User: The target is a ProQ/FINO family protein from Photobacterium.

Target sequence: MIELEQKSKPLTLNRNNAHKSTGIKPSRSKKLYKPTPVKKHKKLTKAELLARNEKQQRQDNIEKAQVWLCKTFPKVFNKTRLVPLEIGIHKKIAAVHKDQGGSDALGFGWQPLKRALRKWTSRPAYIRLLTEESLFRRSEVGGIAGEVTEEQAAIAKKAVNKLRAKRKKTNNKK

Starting binder sequence: DLEEELKIRLLLMYNIFQSDSPGDLREDMSEIMEEFVEELEDEGKELSEEDMEELRSVFEMMFQILMMIAMKRLKKKASKQ

Modelled complex:
């Protein structure tokens, strides 16, 4: 049963034709898309099901870590009053996590906690905050622990400029 | 664009964590790349093999750069006696 017929054409062409014109980008640009827990699992493989469960558990643990950060260090993890964080603050946070009994006691380990820290520092409002050099950085207890240096502010400005360029590109499509 | 965005994320990560060893730095960067790819997939973007090769190339270039910066920082710190 081996019909060889491989009409192969480079199927990347899924939009080759439409690719050429500035046509409408129908469904791709819709967002509301993000699903619902409807779970399209008509025929999920075992590996796909496992991956989905792992992803959900990772997200749950990250949320636990985010809540823990805000409760444990309220002077620096305050969503309505962002402050620059001390360089290396993750080491002090890890020490507190360990002192409180670690993963066994808290229900999440270091990986989710690192991801929670990265999500916090990747927020656009946080990045914009870092664009002003000489702002004081704060330790996990709110004390002054360094400053935003010129180099660090320059990195933040590049990130802000990237966000602005992305917005300008979207406007040009309209 | 993907390349530039990954570069910025790695630089922002380094601004907070400043890993002290090559192994820790590579691990942190790997986590950033995994997170970046996961976010792109959640947004519905398809990443071709070519896209992944480009991201991997940026990863290795940035590792060399950040290691160089880290070694300068450690050398400066050691001379603060």

Advisor: All structures and binding outcomes here are computational estimates, and none has been measured.

User: What happens with L11Y and E31I? In the starting binder, the reference for now, L11 rests against the target's I155, while E31 hydrogen-bonds to its Q111 and forms salt bridges with K114 and R118.

Advisor: This mutant is less likely to bind, by the model. Y11 still meets I155, but I31 only leans on the target's R115, and the binder shifts. Removing an acid from a basic patch is a plausible cost, though the tyrosine may contribute.

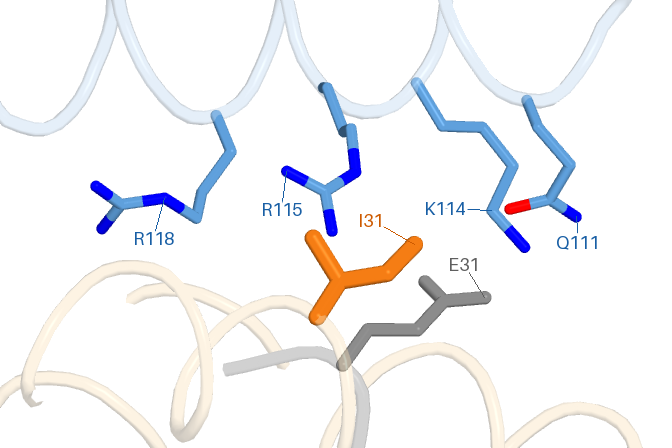
E31I beside the target's Q111, K114, R115 and R118, with the old side chain gray, the new one orange and target residues blue. In every panel, a dashed line is a polar contact in that particular model; the discussion ignores those that don't recur across predictions.

User: What about L47I with K80A? Neither the binder's loop residue L47 nor K80, in its third helix, has a lasting contact with the target.

Advisor: The prediction is about level with the reference. I47 and A80 also stay off the target, which probably explains it.

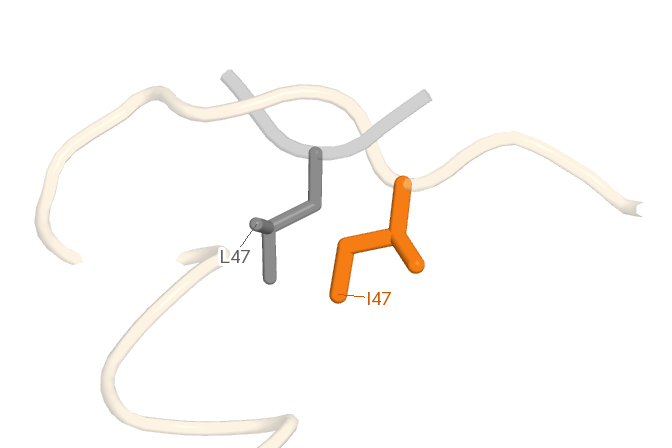
L47I, with no target residue near enough to draw.

User: And L11F with E38D? The binder's L11 touches the target's I155, and E38, in the second helix, lies against K55 and pairs with R58.

Advisor: The mutant comes out behind in the prediction. F11 keeps the I155 contact, but the binder's neighboring L12 loses it, and D38 hardly reaches K55 or R58. Aspartate may be too short here, or the ring may disturb the packing, or both.

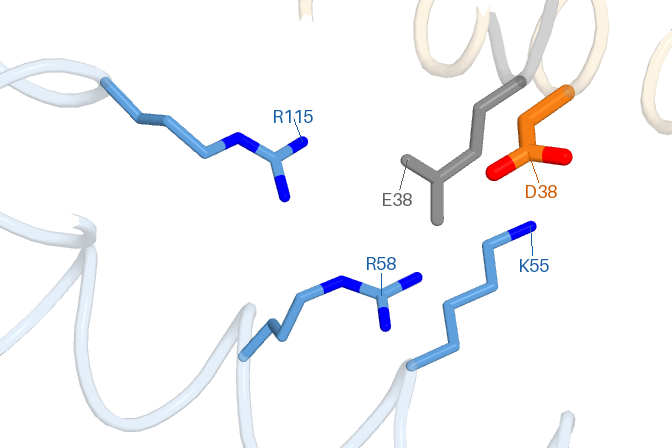
E38D with the target's K55, R58 and R115.

User: How does P22E with E39D fare? Both sit in the binder's second helix, without steady target contacts.

Advisor: The model sees little difference. Neither new residue engages the target. The binder shifts and its E5 picks up a salt bridge with the target's K166, to no evident benefit.

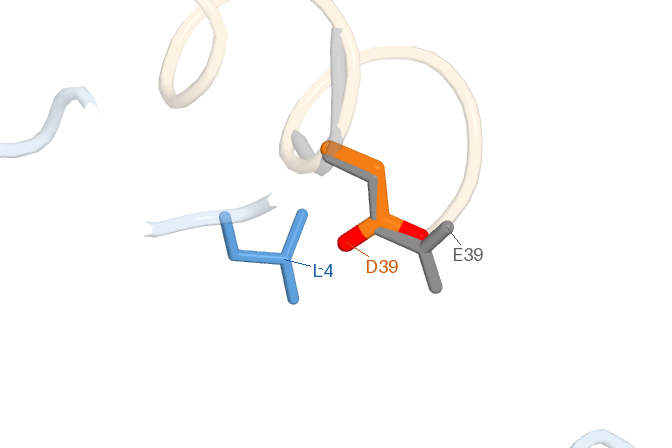
E39D near the target's L4, with the old binder laid onto the new pose.

User: What does L47I do alone, at that loop position off the interface?

Advisor: It leaves the predicted chance of binding essentially unchanged. Isoleucine makes no lasting target contact either, so this looks like a tolerated exchange of similar side chains.

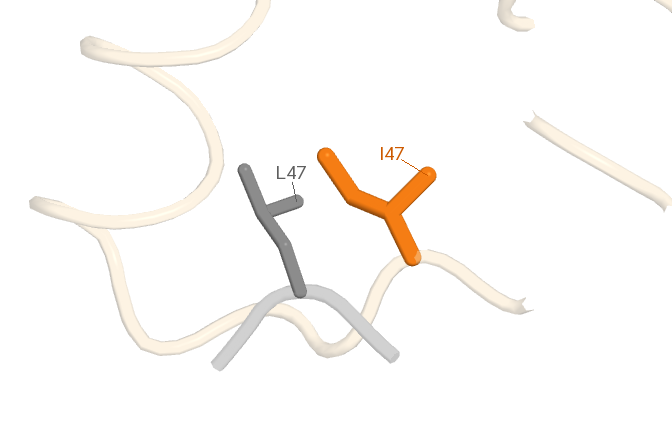
L47I by itself, with no target residue in drawing range.

User: What about I16E? At the end of the binder's first helix, I16 packs against the target's T121, and its backbone hydrogen-bonds to that of G88.

Advisor: By the model, this mutant is more likely to bind, and it becomes the reference. E16 lies against the target's Y126, hydrogen-bonds to it and forms a salt bridge with R137. A carboxylate apparently satisfies polar partners that isoleucine cannot. Elsewhere, the binder's E5 pairs with the target's K166, though its R9 also comes near that like charge, and its D42 loses a salt bridge with K55.

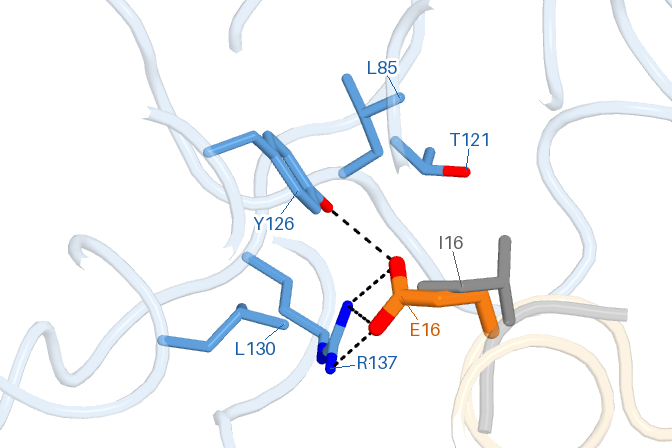
I16E among the target's L85, T121, Y126, L130 and R137, with the old binder laid onto the new pose.

User: With E16 in place, what does E60W do? E60, in the binder's third helix, has no regular partner on the target.

Advisor: The mutant and the reference are roughly tied in the prediction. W60 finds no partner either, and a large ring presumably adds little without a surface to cover.

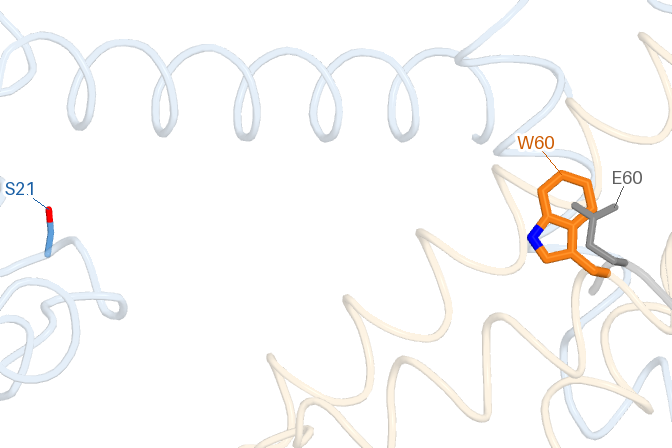
E60W and the target's S21.

User: And S57G, at another position in that helix with no steady target contact?

Advisor: Again the prediction hardly moves. G57 stays clear of the target. Glycine can weaken a helix, but no such cost is apparent here.

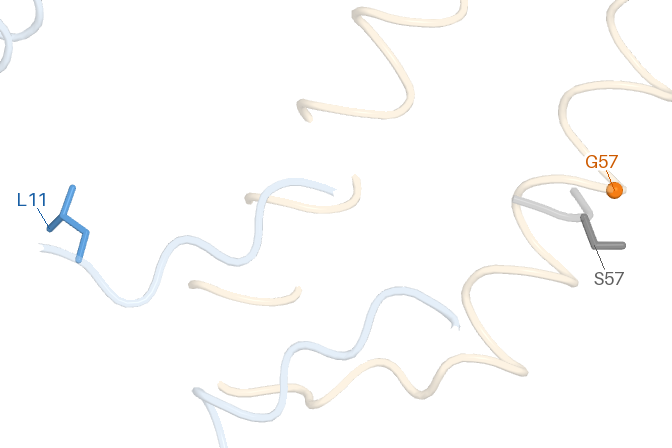
S57G and the target's L11.

User: What if the second helix takes E35D and E39D? The binder's E35 forms a salt bridge with the target's R118, while E39 has no stable contact.

Advisor: This mutant comes out ahead in the prediction and is the new reference. D35 pairs with the target's R115, and D39 remains unengaged. The shorter acid may fit this arginine-rich surface better. Position 35 is the likelier cause, since E39D belongs to an earlier neutral mutant, but neither replacement is tested alone.

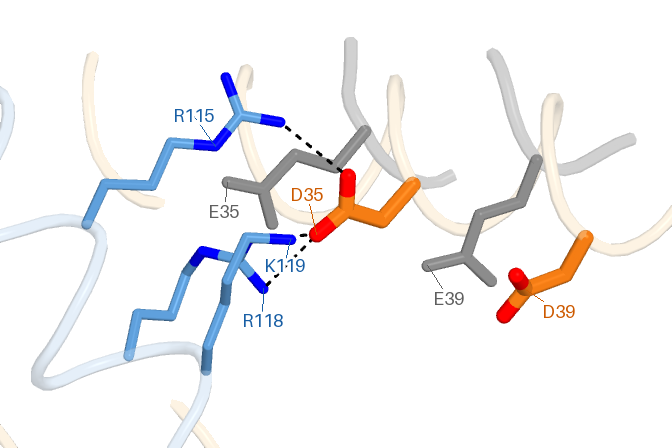
E35D and E39D with the target's R115, R118 and K119.

User: How about F17W with E43I? The binder's loop residue F17 nestles against the target's H90, L117 and R118, and E43, in the second helix, pairs with K166.

Advisor: Binding becomes less likely, by the model. W17 keeps those neighbors and adds the target's W110 and K114, but I43 loses the salt bridge and the binder moves. The larger ring may displace it, or the missing charge may matter. The extra contacts do not carry the mutant forward.

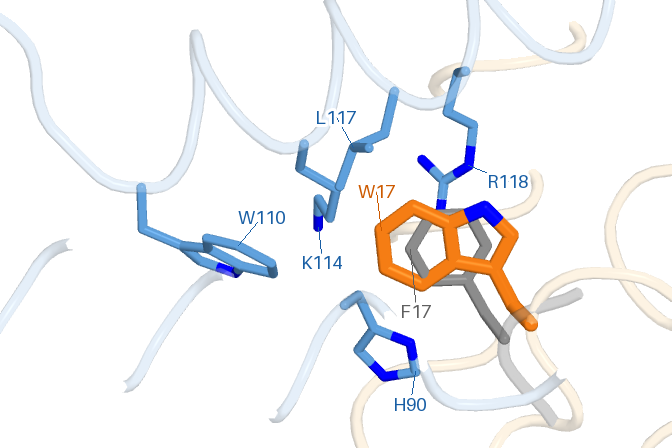
F17W among the target's H90, W110, K114, L117 and R118, with the old binder laid onto the new pose.

User: What comes of L11M with I32G? The binder's L11 touches the target's I155, and I32, in the second helix, touches R118.

Advisor: The prediction puts it on a par with the reference. M11 keeps the I155 contact, while G32 loses R118. The binder's E31 and E38 gain salt bridges with the target's K114 and R115 respectively, which may offset the lost packing.

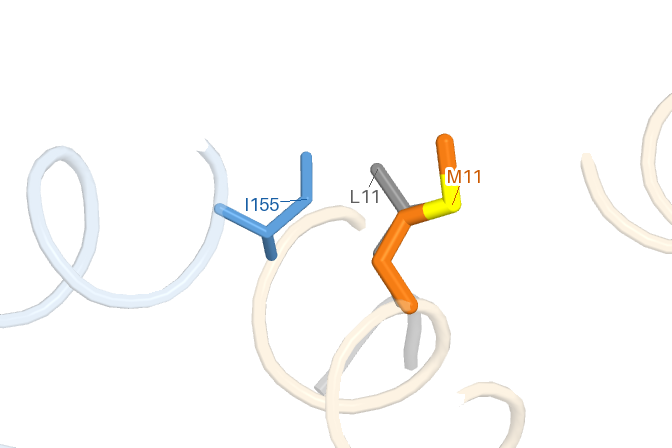
L11M against the target's I155.

User: And I8L with L12F, both in the first helix? The binder's I8 lies against the target's K158, A159 and K162, and L12 against I127, I155, A156 and A159.

Advisor: This mutant falls far behind in the prediction. L8 loses K162. F12 keeps I127 but trades its other partners for T121, Y126 and L130. The binder's N15 also loses its packing against the target's Q152, and E16 its packing against Y126. The ring probably crowds the site that E16 uses, although I8L may share the blame.

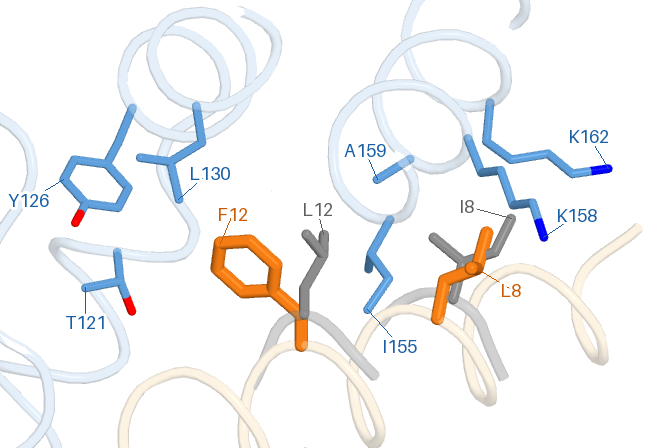
L12F and I8L with the target's T121, Y126, L130, I155, K158, A159 and K162.

User: What about L11I with E34Q? The binder's L11 meets the target's I155, and E34, in the second helix, forms a salt bridge with R115.

Advisor: The model rates this mutant less likely to bind. I11 still touches I155, whereas the uncharged Q34 only grazes R115. Losing the charge pair is a reasonable explanation, but isoleucine's branching near the backbone could also suit the helix less well.

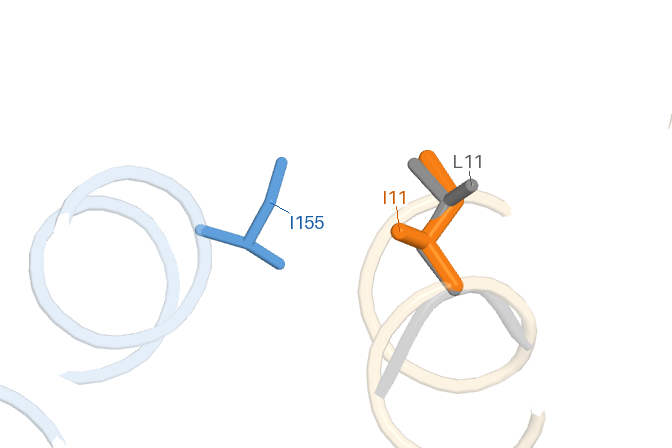
L11I beside the target's I155, with the old binder laid onto the new pose.

User: How does Q18P with I32G turn out? The binder's Q18, in the loop after the first helix, rests on the target's I87, and I32 on R118.

Advisor: It comes out ahead in the prediction and takes over as the reference. P18 keeps I87 and gains a backbone hydrogen bond to the target's H90, while G32 scarcely touches R118. The binder shifts, bringing its M13 against R118, F17 against T121 and E31 into a salt bridge with K114. Proline may hold the loop in a useful shape, and glycine may make room. The earlier neutral mutant containing I32G points toward the proline without isolating it.

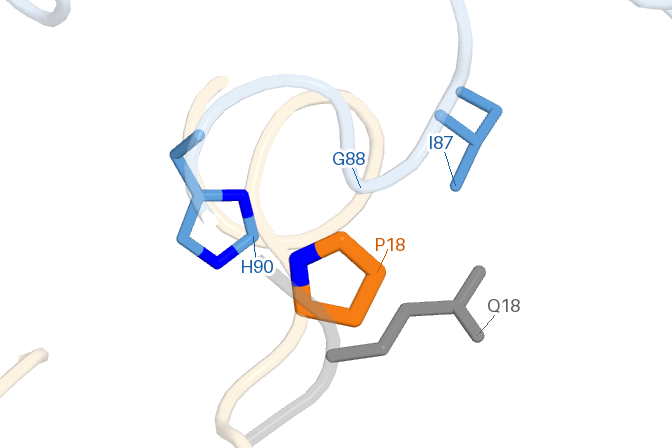
Q18P with the target's I87, G88 and H90, with the old binder laid onto the new pose.

User: What about L40E with K80S? Neither L40, in the binder's second helix, nor K80 holds a contact with the target.

Advisor: The mutant trails the reference in the prediction. E40 gains a salt bridge with the target's K166, and S80 remains unengaged, but the binder's N15 and D35 lose their packing against Q152 and R115 respectively. The contacts do not fully explain the result. Perhaps leucine supports the binder's own fold.

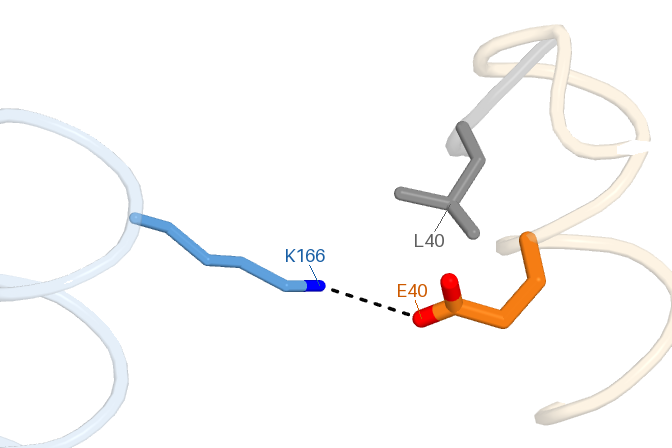
L40E and the target's K166.

User: And E5D with R9Y, in the first helix? The binder's E5 pairs with the target's K166, and R9 just brushes S122.

Advisor: The predicted chance of binding stays about the same. D5 pairs with the target's K162 instead, and Y9 only skims R118 and S122. As the binder shifts, its D39 gains a salt bridge with K119, but P18 and E38 lose hydrogen bonds and E43 its salt bridge. Gains and losses may roughly cancel, and the reference stays.

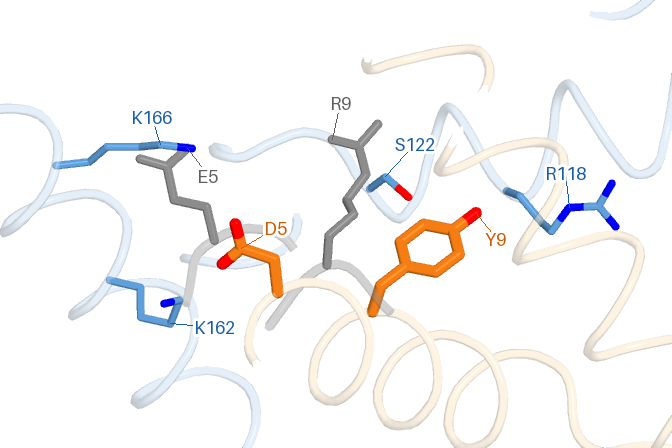
E5D and R9Y with the target's R118, S122, K162 and K166.

User: Which design is best overall?

Advisor: The one carrying I16E, Q18P, I32G, E35D and E39D. By the model, it is far more likely to bind than the starting binder, and its interface is predicted with confidence.

Final binder sequence: DLEEELKIRLLLMYNEFPSDSPGDLREDMSEGMEDFVEDLEDEGKELSEEDMEELRSVFEMMFQILMMIAMKRLKKKASKQ

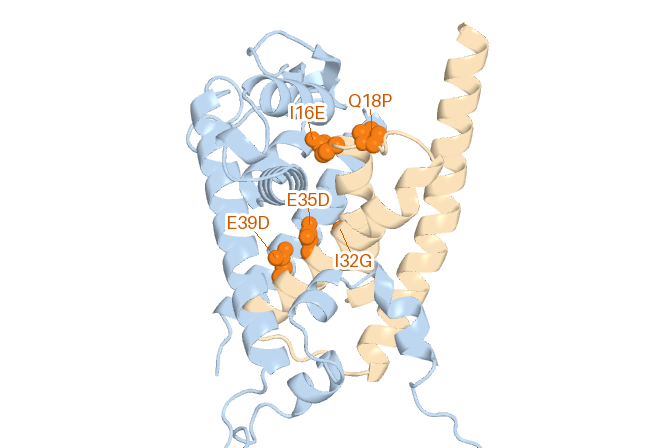
The final complex, with the target pale blue, the binder pale orange and side chains that differ from the start as orange spheres.

User: What does this target want from a binder?

Advisor: The predictions favor a hydrophobic strip surrounded by acids. On the binder's first helix, I8, L11 and L12 cover the target's I127, I155, K158 and A159, and medium-sized aliphatic side chains seem to suit them. The clearest single lesson is glutamate at binder position 16, reaching the target's Y126 and R137.

In the binder's loop, the favored design has F17 against the target's H90, L117, R118 and T121, P18 by I87 and H90, and D20 paired with K91. The binder's E31, D35 and E38 meet the basic patch of K114, R115 and R118, while E5 and E43 pair with K166.

The predictions lean against larger rings at binder positions 11, 12 and 17, removing the charge at 31, 34 or 43, shortening E38 and making L40 acidic. Each warning comes from a paired replacement, so individual blame is uncertain. Replacements at positions 47, 57 and 60, which make no steady target contact, have little predicted effect.